# Designing a minibinder for ribosomal protein L1

The target is 50S ribosomal protein L1 from Bacteroidota.

Target sequence: MDKFKNAEFTVAPQKKLKTISADFKKAFNLSLVFYKGVQIADGNLTLAALNKKTSKDVKTNAAGIKIKASMKVGEAEKLFDEAFGVTVQIKDFAGSKLVPNGITIGQAARGEY

Starting binder: SREEDEELRELVREMMRLLRQPDPDYDKVLLEVAHFLARRGSPDARKLEEFRRRFGKDGAKENEEEFMRLMREVMRELQ

In silico complex, binder last:
Amino acid sequence: MDKFKNAEFTVAPQKKLKTISADFKKAFNLSLVFYKGVQIADGNLTLAALNKKTSKDVKTNAAGIKIKASMKVGEAEKLFDEAFGVTVQIKDFAGSKLVPNGITIGQAARGEY
Amino acid sequence: SREEDEELRELVREMMRLLRQPDPDYDKVLLEVAHFLARRGSPDARKLEEFRRRFGKDGAKENEEEFMRLMREVMRELQ
């Protein structure tokens, strides 16, 4: 419980998607999945490179974004869209079940859904 | 195949779980089904991609009837 209550990490756009997903899983015991259109994006891309491929006129946020366990799942997903123009989904640890938007990342990390 | 049928049943189960949430996120459902169809090589993945492109990420919620008709069409063809 307390391990995830105050857990956080910063998402940096120069990191590879697979690295960001691994860091997210280490921090929150959840899978973070990046999309290109309706397909899962290549994990060897950086977040900045994926942003350029979205064809959206969205500025790269060089400072990154901070994800906290106290955020709702939908809020964290929205931050990726707002900051980088990319679609993400948060799934369970195994990557098989989507997590509802209305609970916090901390709740999802503990399986409380 | 039996493995493919089990994957489809799991998809349907997951879709129904998401749709039963208060204020369901239809874009999550759209993306999950579109990814499933793309993995199977189904041309129906393009229909979902075009719907999302045309109406945006909030389009399924704002055009629920059209989205649900499309979803029923796509799911029927998988069976």

All structures and effects on binding described here are computed, not measured.

## Helices 1 and 2 against the target's loops

What happens with E14→I and L31→F? In binder helix 1, E14 touches target K97 and hydrogen-bonds to the target's L98 backbone. In helix 2, L31 rests against target V38 and Q89.

Prediction: The variant is less likely to bind, so the start remains the working design. The model finds no reliable placement, leaving the cause unclear.

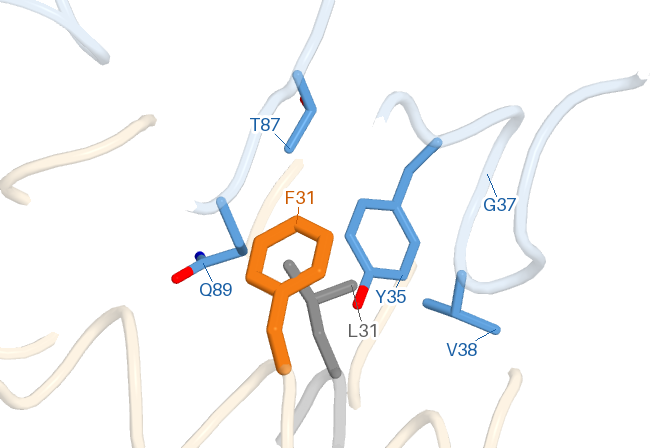
Binder L31→F, with the old side chain gray, the new one orange, and target residues including Y35, V38 and Q89 blue. The close-ups each come from a single predicted structure, whose polar contacts are dashed; only those that persist from model to model count as bonds in the text.

What about E14→Q alone, beside target K97 and L98?

Prediction: Binding becomes more likely, and Q14 enters the working design. It keeps both contacts and adds a hydrogen bond to the target's S96 backbone. The amide probably helps because it can donate hydrogen bonds, which charged glutamate cannot.

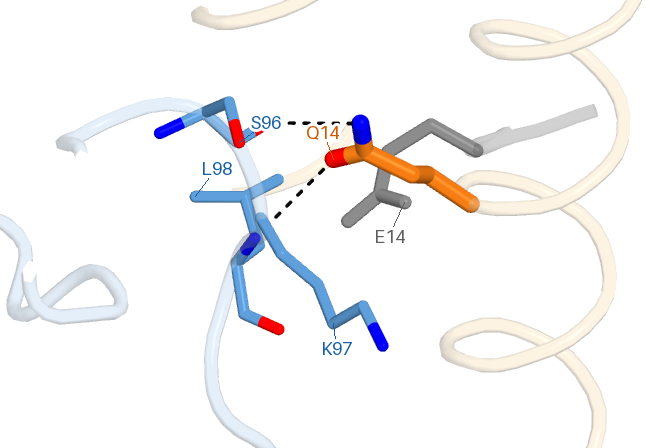
E14→Q beside target S96, K97 and L98.

How does Q14→N, shortening that amide, fare with L31→I, where leucine now touches target Y35, V38 and Q89?

Prediction: The variant is about as likely to bind and is not kept. N14 retains only the bond to target S96, and I31 touches only target Y35, so fewer contacts need not be costly.

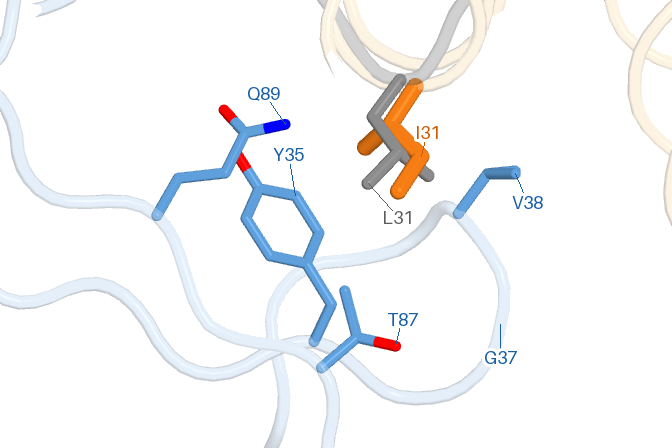
L31→I near target Y35, V38 and Q89.

And L31→I alone, against the same three target residues?

Prediction: Binding is about equally likely, and L31 stays. Isoleucine again touches only target Y35, apparently an adequate hydrophobic replacement.

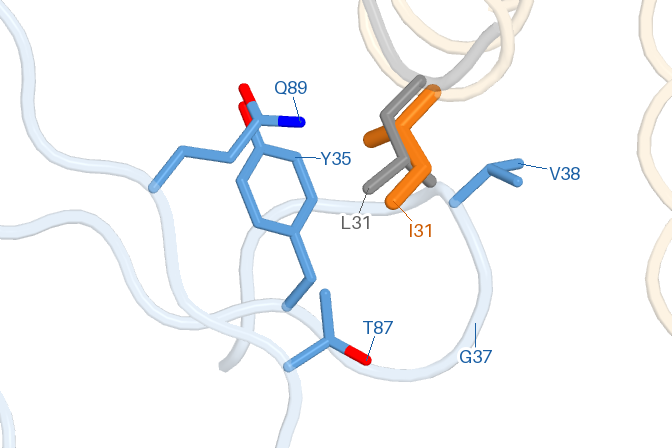
L31→I facing target Y35, V38 and Q89.

What follows from R17→F and E49→A? R17, in helix 1, lies near the similarly charged target K97, while E49, in helix 3, touches target V38.

Prediction: This variant is far more likely to bind and becomes the working design. F17 meets target P100 and Y113, binder L18 also reaches P100, and A49 still touches target V38. Trading charge repulsion for hydrophobic contact plausibly helps, though neither substitution is tested alone.

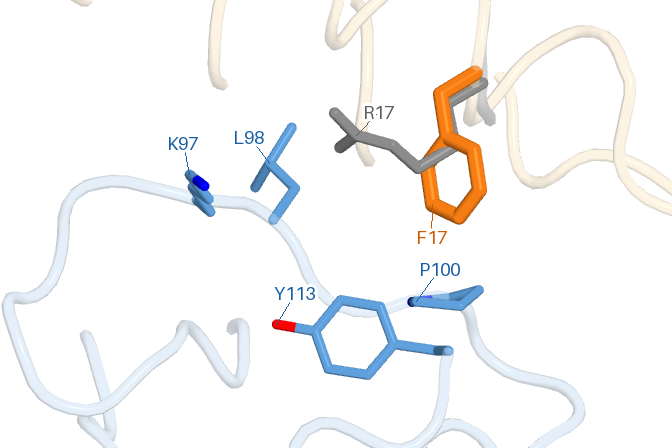
R17→F with target K97, P100 and Y113.

## The salt bridges and their neighbors

Suppose L31→I, at target Y35, V38 and Q89, comes with E32→D, where the helix 2 glutamate pairs with target K91 and touches L98?

Prediction: Binding is much less likely, and both are discarded. D32 keeps its partners, I31 touches only target Y35, and binder K28 loses a hydrogen bond to target Q89. Since L31→I was neutral earlier, the shorter acid may be straining the fit.

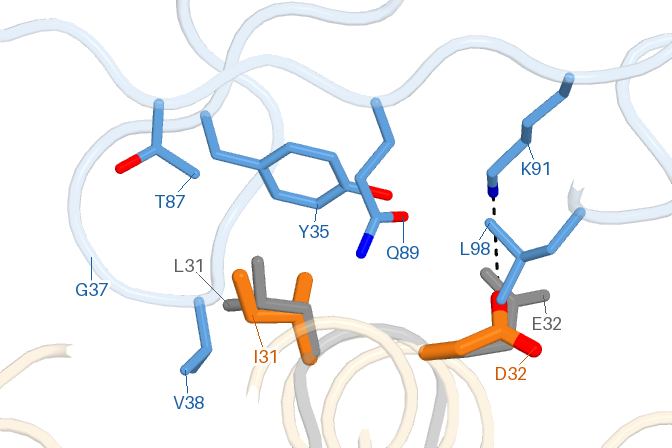
L31→I and E32→D among target Y35, V38, K91 and L98.

What do F17→V, K28→Q and E32→P do? F17 touches target P100 and Y113, and E32 pairs with target K91. K28, in helix 2, forms a salt bridge with target E77, touches L98, and hydrogen-bonds to Q89, N101 and the V99 backbone.

Prediction: The variant is far less likely to bind and is dropped. V17 has no stable contact. Q28 still forms hydrogen bonds and P32 touches target Q89 and L98, but both salt bridges vanish, as does binder K57's with target D81. Proline may also distort the helix.

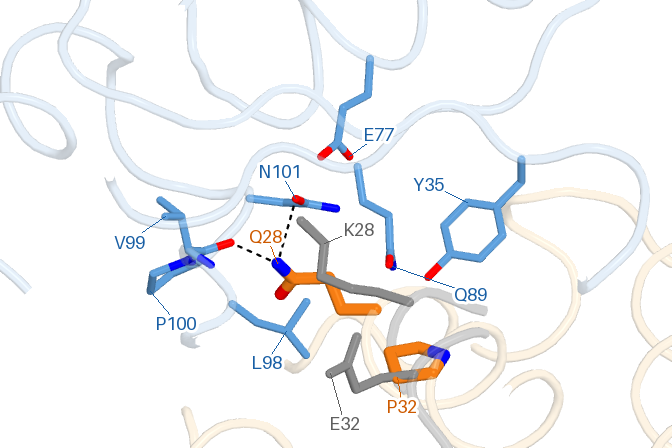
K28→Q and E32→P near target E77, Q89, L98 and N101.

How do Q14→N, F17→M and L31→I combine? The old residues contact the target's S96–L98 loop, its P100 and Y113, and its Y35, V38 and Q89, respectively.

Prediction: Together they make binding more likely, and all join the working design. N14 touches target K97 and L98 and bonds to the L98 backbone, M17 rests on target P100, and I31 meets target Y35 and V38. The contacts do not clearly explain the gain.

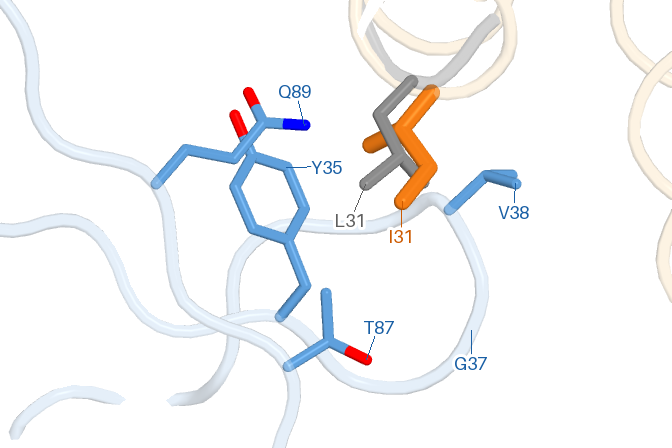
L31→I beside target Y35 and V38.

What comes of L18→D, I31→M and R52→Y? L18 touches target L98, I31 touches target Y35 and V38, and R52, in helix 3, hydrogen-bonds to target T87.

Prediction: Much less likely to bind, this variant is set aside. It has no dependable bound arrangement. Placing a charge against hydrophobic target L98 is one possible cause.

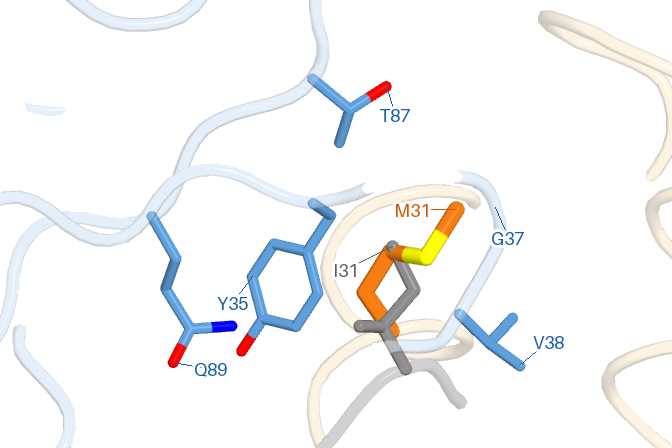
I31→M with target Y35, V38 and T87.

What if N14→E, at target K97 and L98, accompanies K57→G, at the loop lysine paired with target D81?

Prediction: Binding becomes far less likely, and neither is kept. E14 only grazes the target loop, and G57 makes no lasting contact. Losing the amide and the salt bridge probably both matter.

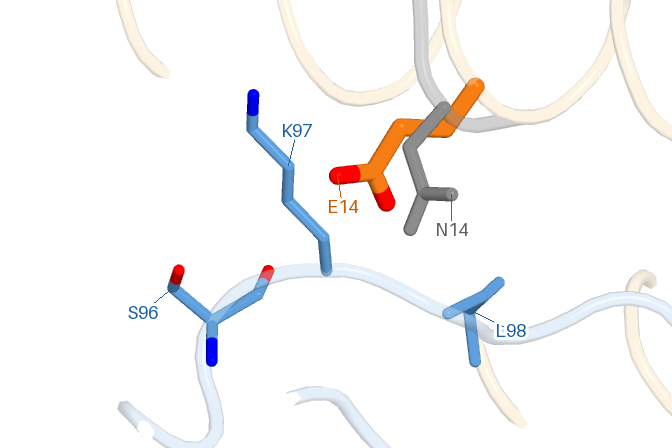
N14→E beside target S96, K97 and L98.

## Along helix 2

How do D27→S, K28→N and I31→Y fare? D27 brushes target Q89, K28 links target E77, Q89, L98, V99 and N101, and I31 sits against target Y35 and V38.

Prediction: The variant is much less likely to bind and is rejected. S27 has no steady partner, N28 bonds only to target E77 and Q89, and Y31 meets target V38 and T87, while binder R52 loses its T87 bond. The missing charge and bulky ring may both contribute.

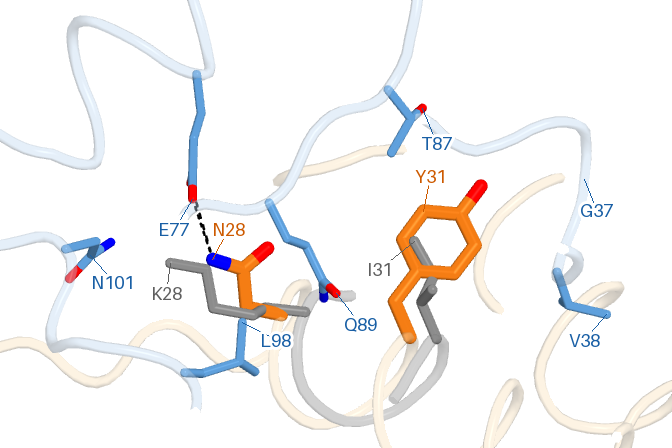
K28→N and I31→Y among target V38, E77, T87 and Q89.

Do A38→G in helix 2 and E65→P in helix 4 matter, when neither old residue steadily touches the target?

Prediction: The likelihood of binding is essentially unchanged, and the working design stands. The new residues also lack stable contacts, which may explain why these usually helix-weakening substitutions are tolerated.

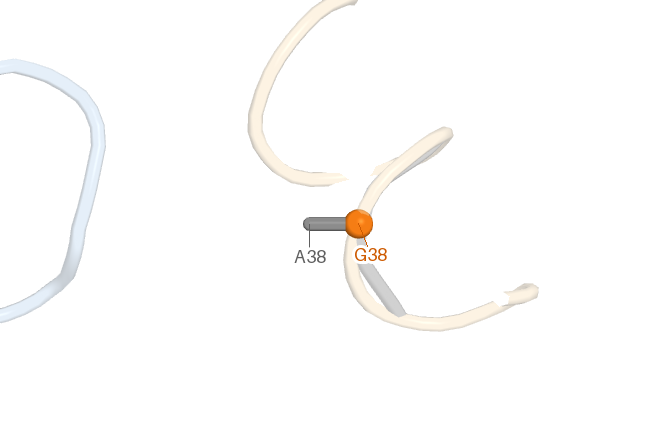
A38→G, with no target residue close enough to draw.

What does H35→L do where histidine leans on target I40?

Prediction: It makes binding less likely, so H35 stays. Leucine touches target Y35 and I40, but binder N14 and Q21 lose contact with target K97 and P100, respectively. Despite some gains elsewhere, the binder may sit less favorably.

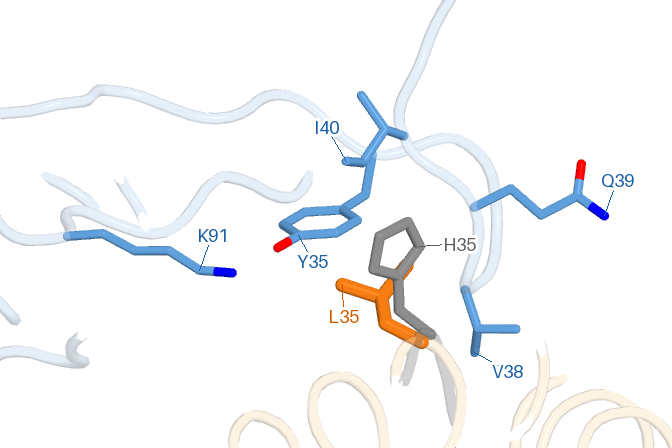
H35→L near target Y35, V38 and I40.

And I31→V, which removes one carbon beside target Y35 and V38?

Prediction: This variant is less likely to bind, and I31 remains. Valine keeps both partners and adds target Q89, so the contacts do not explain the decline.

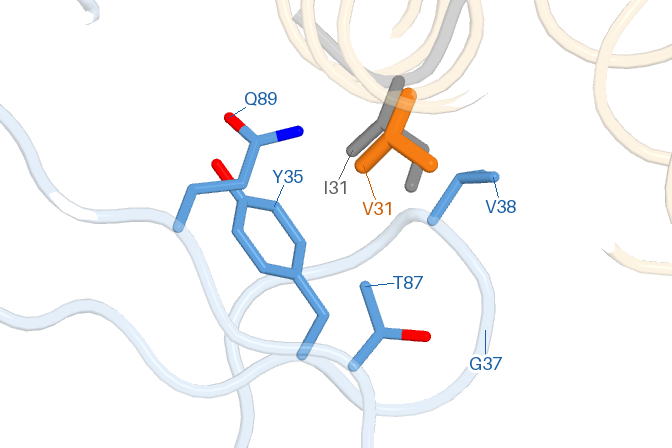
I31→V facing target Y35, V38 and Q89.

What about L30→Y and A34→V, where L30 skims target V38 and A34 sits against it?

Prediction: Binding is far less likely, and neither carries forward. Y30 finds no stable contact. V34 still touches target V38, but binder I31 no longer does, and binder K28 and R52 lose bonds to target V99 and T87. The added bulk may push the surfaces apart.

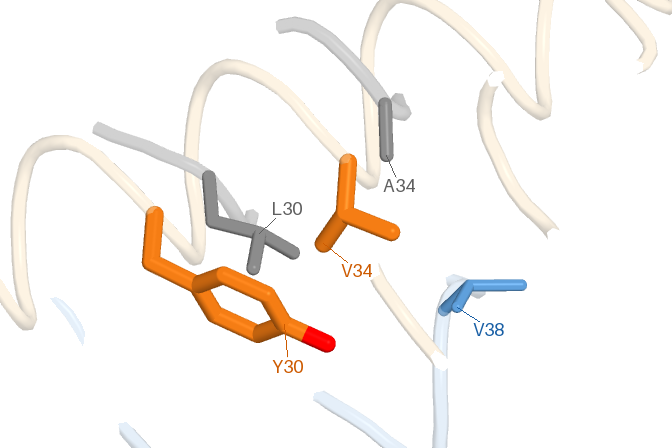
L30→Y and A34→V around target V38.

## The site between target E77 and N101

What results from K28→Y, A34→I and K57→N? The lysines pair with target E77 and D81, respectively, and A34 touches target V38.

Prediction: The variant is much less likely to bind and is discarded. The model cannot place it reliably, perhaps because of crowding and lost charge pairs.

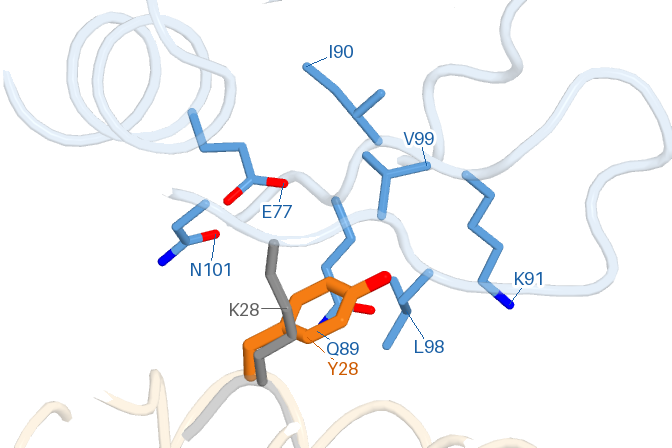
K28→Y laid onto the earlier design's pose, near target E77, Q89 and N101.

What does K28→I alone do to the lysine's site among target E77, Q89, L98, V99 and N101?

Prediction: Binding becomes far less likely, with no trustworthy bound structure, and K28 stays. Isoleucine's side chain offers neither charge nor hydrogen bonds, which this largely polar site appears to need.

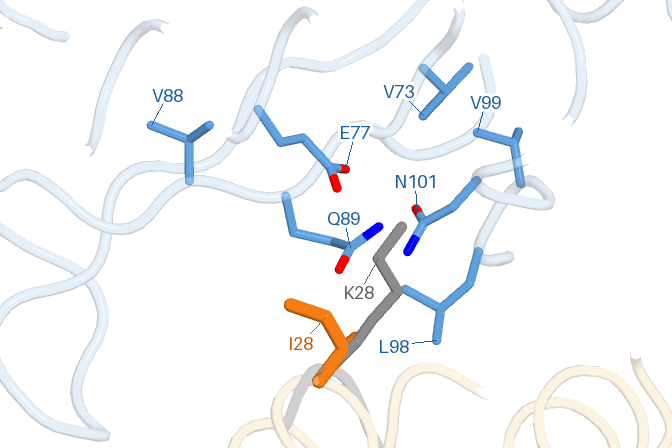
K28→I among target V73, E77, Q89 and N101.

How does K28→N alone fare at that same site?

Prediction: It is less likely to bind than the working design, which keeps K28. N28 hydrogen-bonds to target E77 and N101, and through its backbone to Q89, but lacks the salt bridge and the L98 and V99 contacts. A short polar side chain seems to replace lysine only partly.

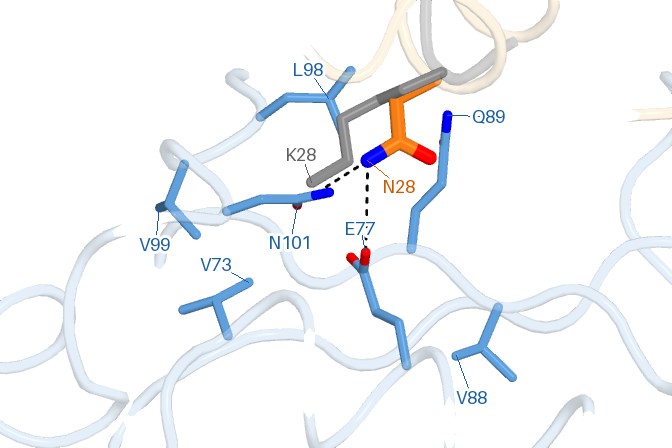
K28→N among target E77, Q89, V99 and N101.

## The whole interface

The best design carries E14→N, R17→M, L31→I and E49→A. By the model, it is far more likely to bind than the start, and its interface is confidently predicted.

Final binder: SREEDEELRELVRNMMMLLRQPDPDYDKVLIEVAHFLARRGSPDARKLAEFRRRFGKDGAKENEEEFMRLMREVMRELQ

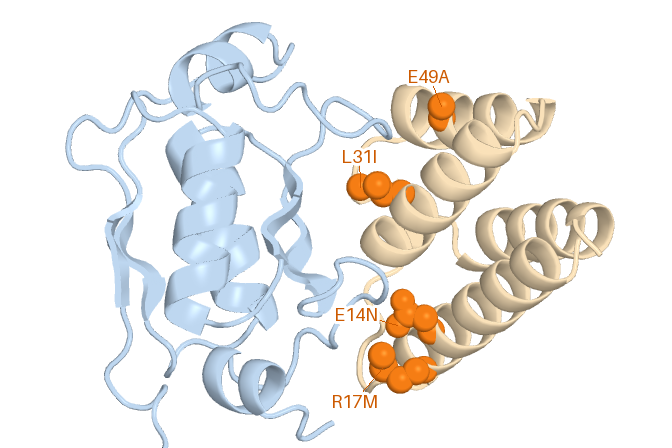
The final complex, with the target pale blue, the binder pale orange and side chains that differ from the start as orange spheres.

The predictions favor lysine at binder position 28, pairing with target E77 and reaching V99 and N101. They also favor a neutral amide at 14 for the target's loop backbone, a hydrophobic residue at 17 for target P100, isoleucine or leucine at 31 for target Y35 and V38, and histidine over leucine at 35.

Less directly, the combined substitutions support keeping binder E32 and K57 for their salt bridges, L18 for hydrophobic contact, R52 for its hydrogen bond and A34 for its small size. The predictions argue against replacing K28 or trimming I31 to valine and, more tentatively, against acids at 14 or 18, aspartate or proline at 32, and extra bulk facing target V38.